Side-chain edits at the interface between a nanobody and ENPP4

A tryptophan on a strand, followed directly by two glutamates and a helix rich in polar side chains, marked the surface of the target, the human ectoenzyme ENPP4. All structures and effects on binding described here were computed, and none was tested by experiment.

The target sequence was: LPPKLLLVSFDGFRADYLKNYEFPHLQNFIKEGVLVEHVKNVFITKTFPNHYSIVTGLYEESHGIVANSMYDAVTKKHFSDSNDKDPFWWNEAVPIWVTNQLQENRSSAAAMWPGTDVPIHDTISSYFMNYNSSVSFEERLNNITMWLNNSNPPVTFATLYWEEPDASGHKYGPEDKENMSRVLKKIDDLIGDLVQRLKMLGLWENLNVIITSDHGMTQCSQDRLINLDSCIDHSYYTLIDLSPVAAILPKINRTEVYNKLKNCSPHMNVYLKEDIPNRFYYQHNDRIQPIILVADEGWTIVLNESSQKLGDHGYDNSLPSMHPFLAAHGPAFHKGYKHSTINIVDIYPMMCHILGLKPHPNNGTFGHTKCLLVDQWCI

The starting nanobody was: QVQLVESGGGLVQPGGSLRLSCVASGFTFSGSDYYAIGWFRQAPGKEREGLSSISGSSGGYTSYSDSVKGRFTISRDNAKNTVYLQMNSLKPEDTAVYYCAAGEYVRGSDYFTYDYWGQGTQVTVSS

The two are predicted to dock like this:
């Protein structure tokens, strides 16, 4: 029997929510499987880049999805949440669902995972949903389980994406215990529904399930704004992305723009592209703009207008508040094992191993995850 | 077409109360966690300030800024597609134009934005 894997993401699920809130269904899932308490994600700590890093094993500079808003100077193309369907943006890497789909007698399925409604290298999963945030978790789960149970050739790799707790984290902020507790309880109920559905359909015993996320969330405040207009006139640059990592394309001499920005705020680092810290692995792609501004945690870069953000992410990936978790259950995984930390890029080679796929060149280290797996000697 | 119309503003003495209404048309607010209606204010020469929000979910979950917590209460009436702001213990510093706004979650932008705004209603607190 070919091994099967379901990869689930709950967007914006900060790692320490697990210890600060109650999750009876997720804790039962972990008790019979594995937990990685912190996943160090990639910089910038945004949704599109990190979801693509999970499925490619690559840093953002290597897979080409370098932010949620991008500009390519060679082709003059723009990428955004409303303009994300051009395969041009996605074709700098090969995601695992493409590799899986191309295997003889296998197919892939997707429910809303970023990039899965785009043909990448002329390949799209045999079963997918076009992105639509109005589609309920139940409908997404119904489609995924139907495809896992009733497809020929069989679906061996499936993805499922849900927008919470990210949406509520932005809206309320992670420090709003009352609202976040309600939201996180609802998510735990959805995890319970997921597990129950898989059991009722006879899928649970032979399906590997990974539950993870792309990033965390930090608290914002009206007391922590950086007004970019107070430092530089709009006419000197094109703004590609704003906060908390601004992407600046100079319209005049780059050094002049840099000099206007470098002392704008003590709560913001200003980098020429070549000076971006090496630990970010965020330099070697033409989609990364000549100047980036990186706000300190909890600070918001704004133009002349105020912002009402209560929570945000995108900050330095060394910050624990930016880190998600990973939990997994299934025949490939140990039971009752906890691991402290992996890198988000390590998930890809682990998934390739579980599925018997040859990984493309990537930045992950299989050794970091092998203690999670029953068929490996843990050192 | 989405429209929001505020009412209930006016002149009030310090320590008094007002109730603002925000009537929405062109969409049904209730039943979604991805929508919220919030109240904002802007005094002359100052930045616009967020005050309170209420979600479209069946539970009607609320949040408040520190500047109004304990004095202002947000609520809704789904049958009338209306959101209210009850303002008690008003101070001269509360003098401003008050706006309601409706927002939705936008995946990819990774934040909640208020895209639809009312025209505003004036509140003046003076002795």
């Amino acid at each position: 029997l070919p091994p099967k894997l379901l990869l689930v993401s709950f967007d914006g699920f900060r790692a320490d929510y697990l210890k600060n809130y109650e999750f009876p269904h997720l804790q039962n899932f972990i008790k019979e499987g594995v937990l990685v308490e912190h996943v160090k994600n990639v910089f910038i700590t945004k949704t599109f880049p990190n979801h693509y890093s999970i499925v490619t094993g690559l840093y953002e500079e290597s897979h080409g999805i370098v932010a949620n808003s991008m500009y390519d100077a060679v082709t003059k193309k723009h990428f955004s949440d409303s303009n994300d369907k051009d395969p041009f943006w996605w074709n700098e890497a090969v995601p695992i669902w493409v590799t899986n789909q191309l295997q003889e007698n296998r197919s892939s399925a997707a429910a809303m995972w970023p990039g899965t409604d785009v043909p990448i290298h002329d390949t799209i999963s045999s079963y997918f949903m076009n992105y639509n945030s109005s589609v309920s978790f139940e409908e997404r789960l119904n489609n995924i389980t139907m495809w896992l149970n009733n497809s020929n050739p069989p679906v061996t790799f499936a993805t499922l994406y849900w927008e919470e707790p990210d949406a509520s984290g932005h809206k309320y902020g992670p420090e709003d215990k009352e609202n976040m507790s309600r939201v996180l309880k609802k998510i735990d109920d959805l995890i319970g529904d997921l597990v129950q559905r898989l059991k009722m359909l006879g899928l649970w015993e032979n399906l590997n399930v990974i539950i993870t996320s792309d990033h965390g969330m930090t608290q914002c405040s009206q007391d922590r704004l950086i007004n970019l207009d107070s430092c530089i006139d709009h006419s000197y640059y094109t703004l590609i992305d704003l906060s908390p990592v601004a992407a600046i394309l100079p319209k005049i001499n780059r050094t002049e723009v840099y000099n206007k920005l470098k002392n704008c705020s003590p709560h913001m680092n200003v980098y020429l592209k070549e000076d971006i810290p090496n630990r970010f692995y965020y330099q070697h792609n033409d989609r990364i703009q000549p100047i980036i501004l990186v706000a300190d945690e909890g600070w918001t870069i704004v133009l002349n207008e105020s912002s009402q953000k209560l929570g945000d992410h995108g900050y330095d990936n060394s910050l624990p508040s930016m880190h998600p978790f990973l939990a997994a259950h299934g025949p490939a995984f140990h039971k009752g094992y906890k691991h402290s930390t992996i890198n988000i890029v390590d998930i890809y080679p682990m998934m390739c191993h579980i599925l018997g796929l040859k990984p493309h060149p990537n930045n992950g280290t299989f050794g970091h995850t092998k203690c999670l797996l029953v068929d490996q000697w843990c050192i | 077409q989405v429209q929001l119309v505020e009412s209930g503003g006016g002149l009030v003495q310090p320590g008094g109360s007002l109730r603002l209404s925000c009537v929405a048309s062109g969409f049904t607010f209730s039943g979604s966690d991805y929508y919220a209606i919030g109240w904002f204010r802007q005094a002359p020469g100052k930045e616009r300030e967020g005050l309170s929000s209420i979600s479209g979910s069946s539970g009607g979950y609320t949040s408040y800024s520190d500047s109004v917590k304990g004095r202002f209460t947000i609520s809704r009436d789904n049958a009338k597609n209306t959101v209210y702001l009850q303002m008690n213990s008003l101070k001269p510093e509360d003098t401003a134009v008050y706006y309601c706004a409706a927002g939705e979650y936008v995946r990819g932008s990774d934040y909640f934005t208020y895209d639809y705004w009312g025209q505003g209603t004036q509140v003046t607190v003076s002795s």

Residues were numbered sequentially along each chain, without an antibody scheme. Each trial edited the best binder so far, termed the baseline.

The first trial combined Y34R in CDR1 with V106I in CDR3. Neither original residue had assignable contacts, because the starting nanobody could not be placed reliably on the target. For this variant, predicted binding remained equally poor. A positive charge and a slightly larger aliphatic side chain left the pose unresolved.

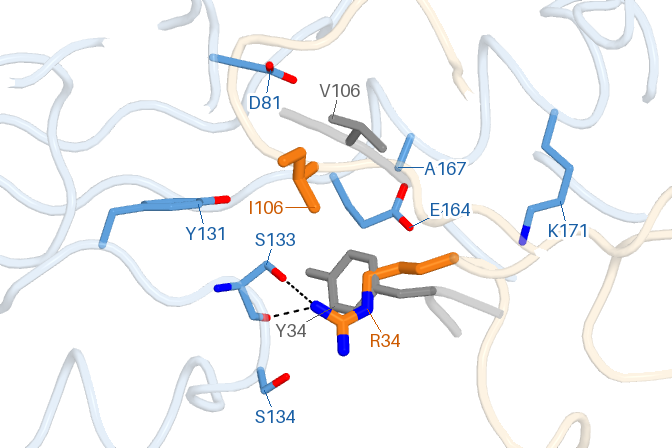
Y34R and V106I, with old side chains in gray, new ones in orange and target residues, including D81, Y131 and E164, in blue. These views use one predicted model apiece and draw its polar contacts as dashes; the text follows the consensus of the predictions, so the two can differ.

The second trial joined V106I to G59S and G60D, replacing two flexible CDR2 glycines. These edits produced no change in expected binding, and the placement stayed uncertain.

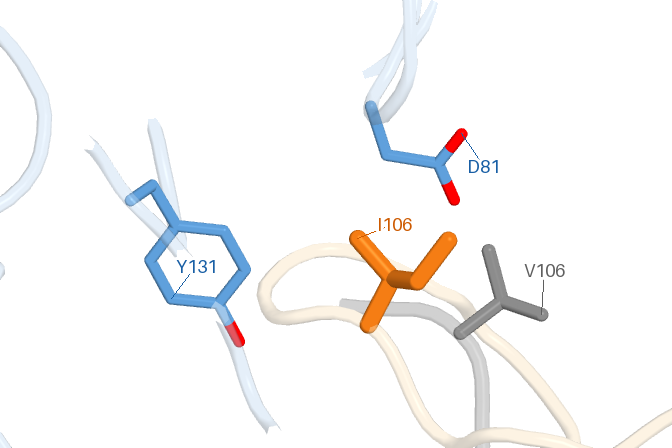
V106I with target D81 and Y131.

In the third trial, Y34V removed an aromatic ring and R107I removed a charge from CDR3. Modelled affinity stood level with that of the baseline, again without a dependable pose.

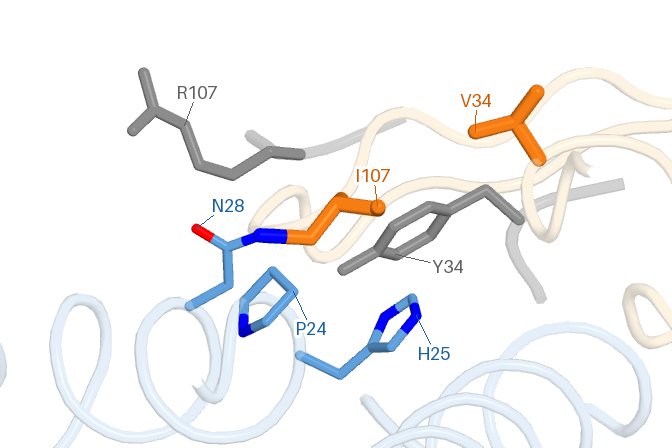
R107I and Y34V with target P24, H25 and N28, the old binder laid onto the new pose.

The fourth trial paired V106I with a larger ring, Y34W. Following these edits, predicted binding was unaltered, and no contacts could be trusted.

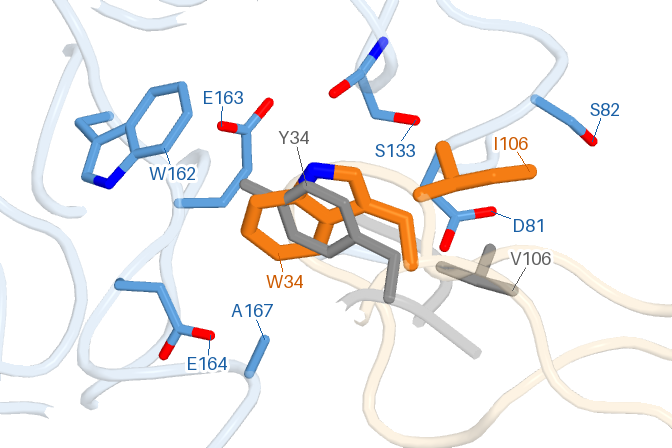
Y34W and V106I with target D81, W162 and E163.

The fifth trial combined V106I with D110E, which lengthened an acidic CDR3 side chain. Computed binding remained as poor as before, and the starting sequence was still the baseline.

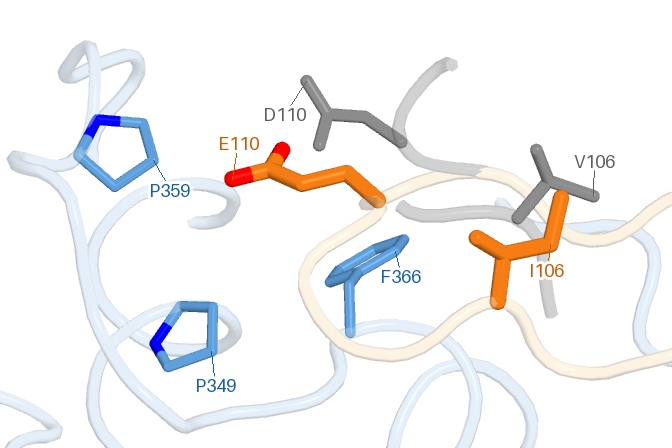
D110E and V106I with target P349, P359 and F366, the old binder laid onto the new pose.

The sixth trial coupled V106I to S53D, adding a negative charge to CDR2. The pair produced tighter predicted binding and became the baseline, although the pose remained uncertain. V106I had not helped in earlier combinations, which pointed toward D53, but neither edit was tested alone.

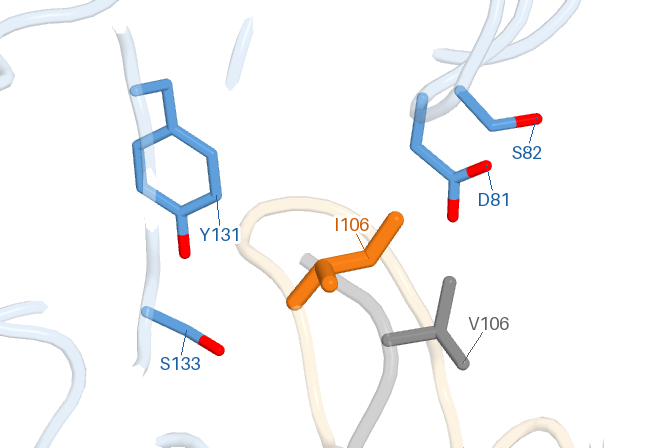
V106I with target D81, S82, Y131 and S133.

The seventh trial made S58D, at another CDR2 serine with no assignable partner. Predicted affinity stood above that of the baseline, and the edit was kept. The binder could now be placed, with D58 just grazing target K186. Attraction to this lysine may have helped, but so marginal a contact did not fully explain the gain.

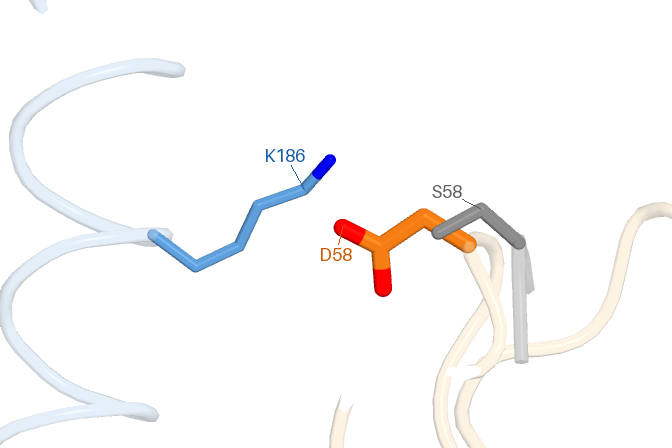
S58D with target K186, the old binder laid onto the new pose.

The eighth trial combined the reversions D53S and D58S with S109T in CDR3. In the baseline, D53 formed a salt bridge with target K171, D58 lay near target K186, and S109 hydrogen-bonded to target D81 through its side chain and to target D81 and H170 through its backbone. Following these edits, predicted binding was greatly reduced, and the pose became unreliable again. Loss of the salt bridge was a plausible cause, though the added methyl of threonine might also have disturbed CDR3.

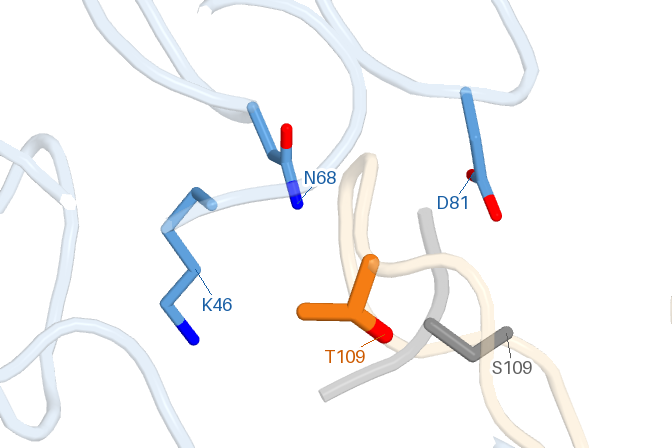
S109T with target K46, N68 and D81.

The ninth trial introduced Y34F, S55Y and G59E. Y34 had rested against target S133, W162, E163, E164 and A167, hydrogen-bonding to the tryptophan and both glutamates. In CDR2, S55 only brushed target K171 and Y172, and G59 had no stable partner. For this variant, the predicted strength of binding grew greatly, and it became the baseline. F34 kept most of the packing without the hydrogen bonds, while Y55 lay against target E164 and K171 and hydrogen-bonded to the former. E59 made no lasting contact. Binder E104 and Y114 gained hydrogen bonds to target S133 and K171, respectively, as some other contacts lapsed. The ring of Y55 probably filled space that serine could not reach, but its share of the gain was not isolated.

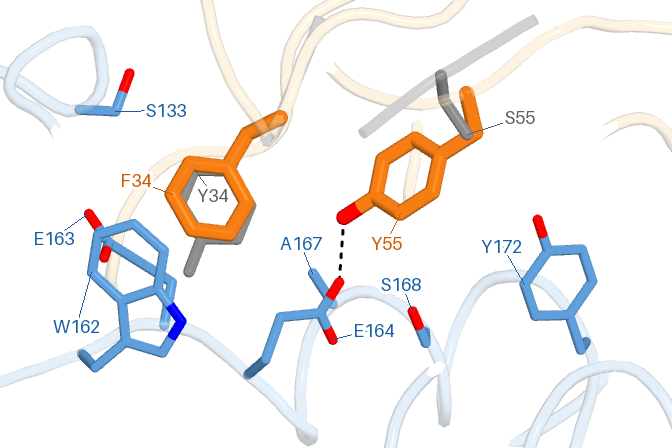
Y34F and S55Y with target W162, E163, E164 and Y172.

The tenth trial combined Y55S, removing the ring beside target E164 and K171, with Y61F, at a CDR2 tyrosine that leaned on target R182. The pair produced weaker predicted binding. F61 still met target R182 and also reached K186, whereas S55 lost contact with the target. The missing ring seemed the likelier cause, and new salt bridges from binder E59 and K69 did not compensate.

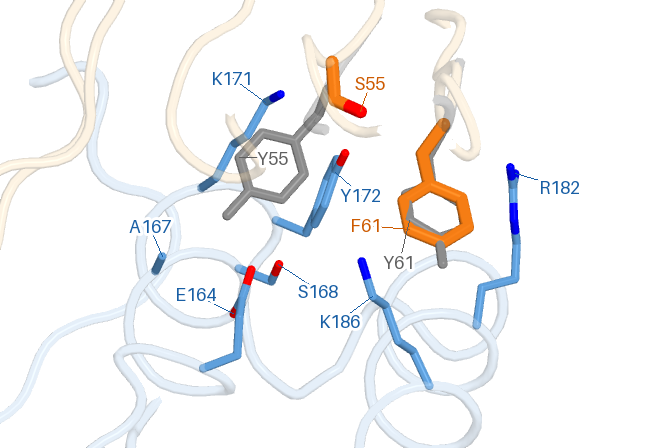
Y55S and Y61F with target E164, K171, R182 and K186.

The eleventh trial joined Y61F to Y111L and F112W in CDR3. The original rings lay against target R182, K309 and K171, respectively. Computed affinity stood below that of the baseline. Each replacement kept its partner, with F61 adding target V183 and W112 adding target A167, but binder Y35, Y55 and E104 lost hydrogen bonds. These contacts did not single out a responsible edit.

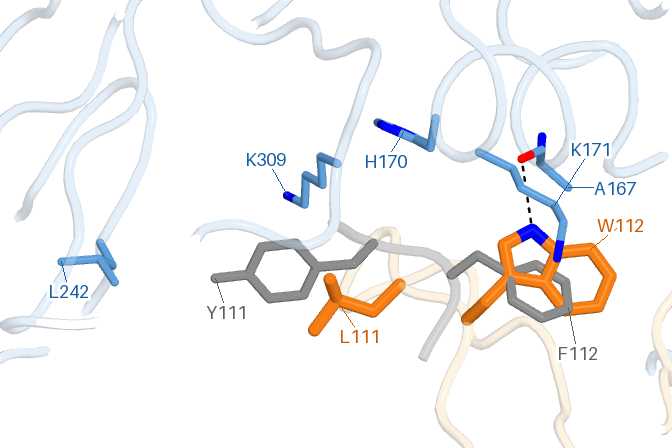
F112W and Y111L with target A167, K171 and K309.

The twelfth trial made only Y61F and F112W, at the rings touching target R182 and K171. Following these edits, predicted binding was enhanced, and both were carried forward. F61 covered target R182 and V183, while W112 lay over target A167 and K171 and hydrogen-bonded to the backbone of that alanine. The indole NH, a donor that phenylalanine lacks, may have favored this fit. The comparison also identified Y111L as the liability in the preceding trial, perhaps because leucine offered target K309 no flat aromatic face.

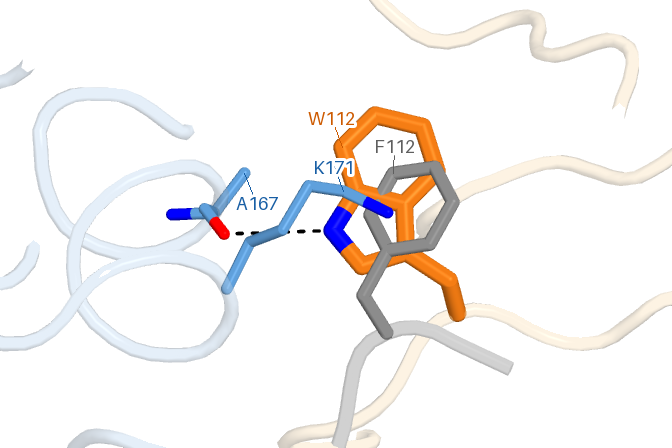
F112W with target A167 and K171.

The thirteenth trial made D58S and G60S, at CDR2 positions that had no persistent target contact in this baseline. The predicted strength of binding stayed about the same, and the baseline was retained. Target R182 gained a hydrogen bond with the S60 backbone and a salt bridge with binder E59. Either D58 had become dispensable or these contacts offset its loss.

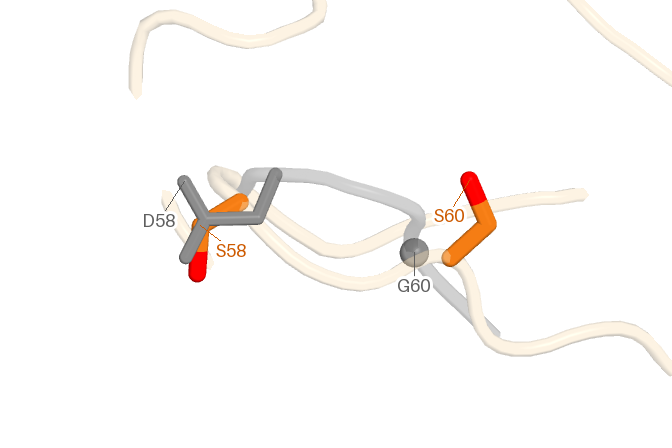
G60S and D58S, with no target residue close enough to be drawn.

The fourteenth trial, Y111E, replaced the ring resting on target K309 with an acid. The edit produced weaker modelled binding. Despite its complementary charge, E111 scarcely reached the lysine, and contacts around binder D53 and Y55 shifted. Packing along the lysine's hydrocarbon chain apparently mattered more than an opposite charge nearby.

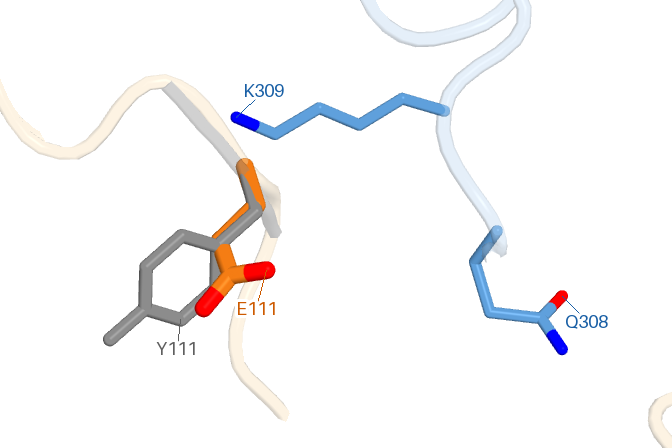
Y111E with target Q308 and K309.

The fifteenth trial, Y35H, altered a CDR1 residue that only skimmed target S134. Expected affinity stood below that of the baseline. H35 made the same faint contact, but binder S32, F34 and D53 lost packing against target S134, A167 and K171, respectively. The tyrosine may therefore have acted indirectly, by supporting the loops around it.

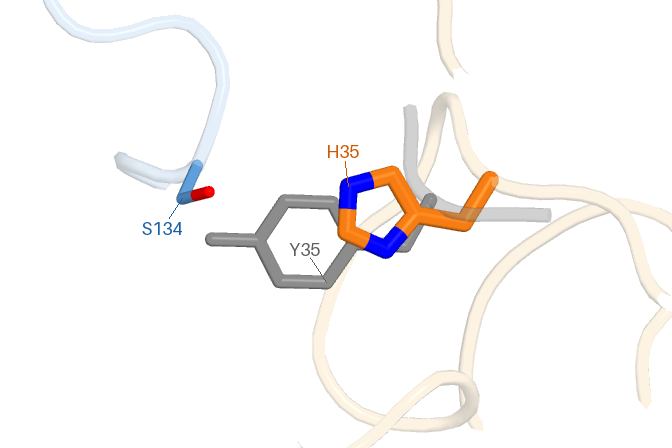
Y35H with target S134.

The sixteenth trial combined Y55S and Y111H. Y55 had hydrogen-bonded to target S168 and lain against target K171 and Y172, while Y111 covered target K309. Following these edits, predicted binding was slightly reduced. S55 had no stable partner, and H111 made only glancing contact with its lysine. Lost packing probably explained the decline, which a new salt bridge from binder E59 to target K186 may have softened.

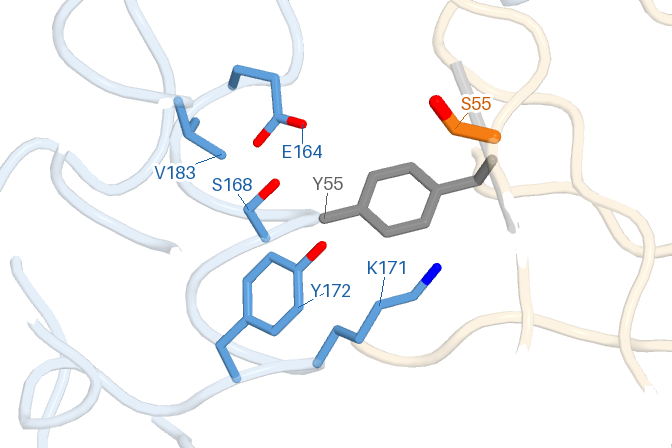
Y55S with target S168, K171 and Y172.

The best design came from the twelfth trial and carried Y34F, S53D, S55Y, S58D, G59E, Y61F, V106I and F112W. It had a confidently modelled interface and was predicted to bind far better than the starting nanobody.

Its sequence was: QVQLVESGGGLVQPGGSLRLSCVASGFTFSGSDFYAIGWFRQAPGKEREGLSDIYGSDEGFTSYSDSVKGRFTISRDNAKNTVYLQMNSLKPEDTAVYYCAAGEYIRGSDYWTYDYWGQGTQVTVSS

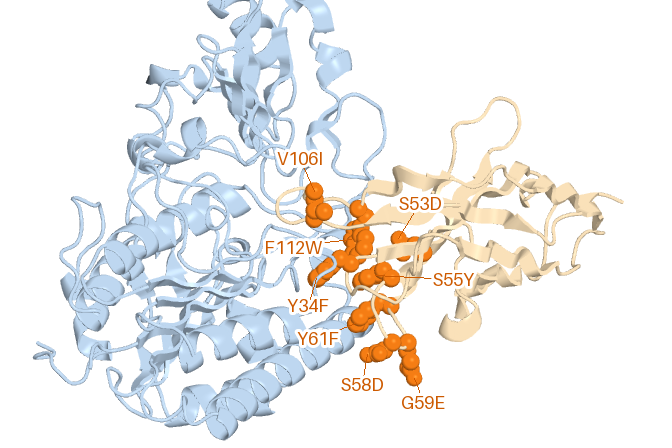
The whole final complex, with the target in pale blue, the binder in pale orange and side chains that differ from the start as orange spheres.

Overall, the predictions favored a binder that surrounded target K171 with an acid at position 53 and large aromatic side chains at 55 and 112. Phenylalanine suited position 34, against target W162 and the adjoining glutamates, and position 61, against target R182 and V183. Most of these residues arrived in groups, so their individual roles remained inferences. CDR3 carried much of the remaining interface: Y105 lay along target E163, A167 and H170, I106 met target D81 and Y131, and R107 and D110 formed salt bridges with target D84 and K46, respectively. The predictions disfavored leucine or glutamate in place of Y111, histidine in place of Y35, and the combinations that returned position 53 or 55 to serine.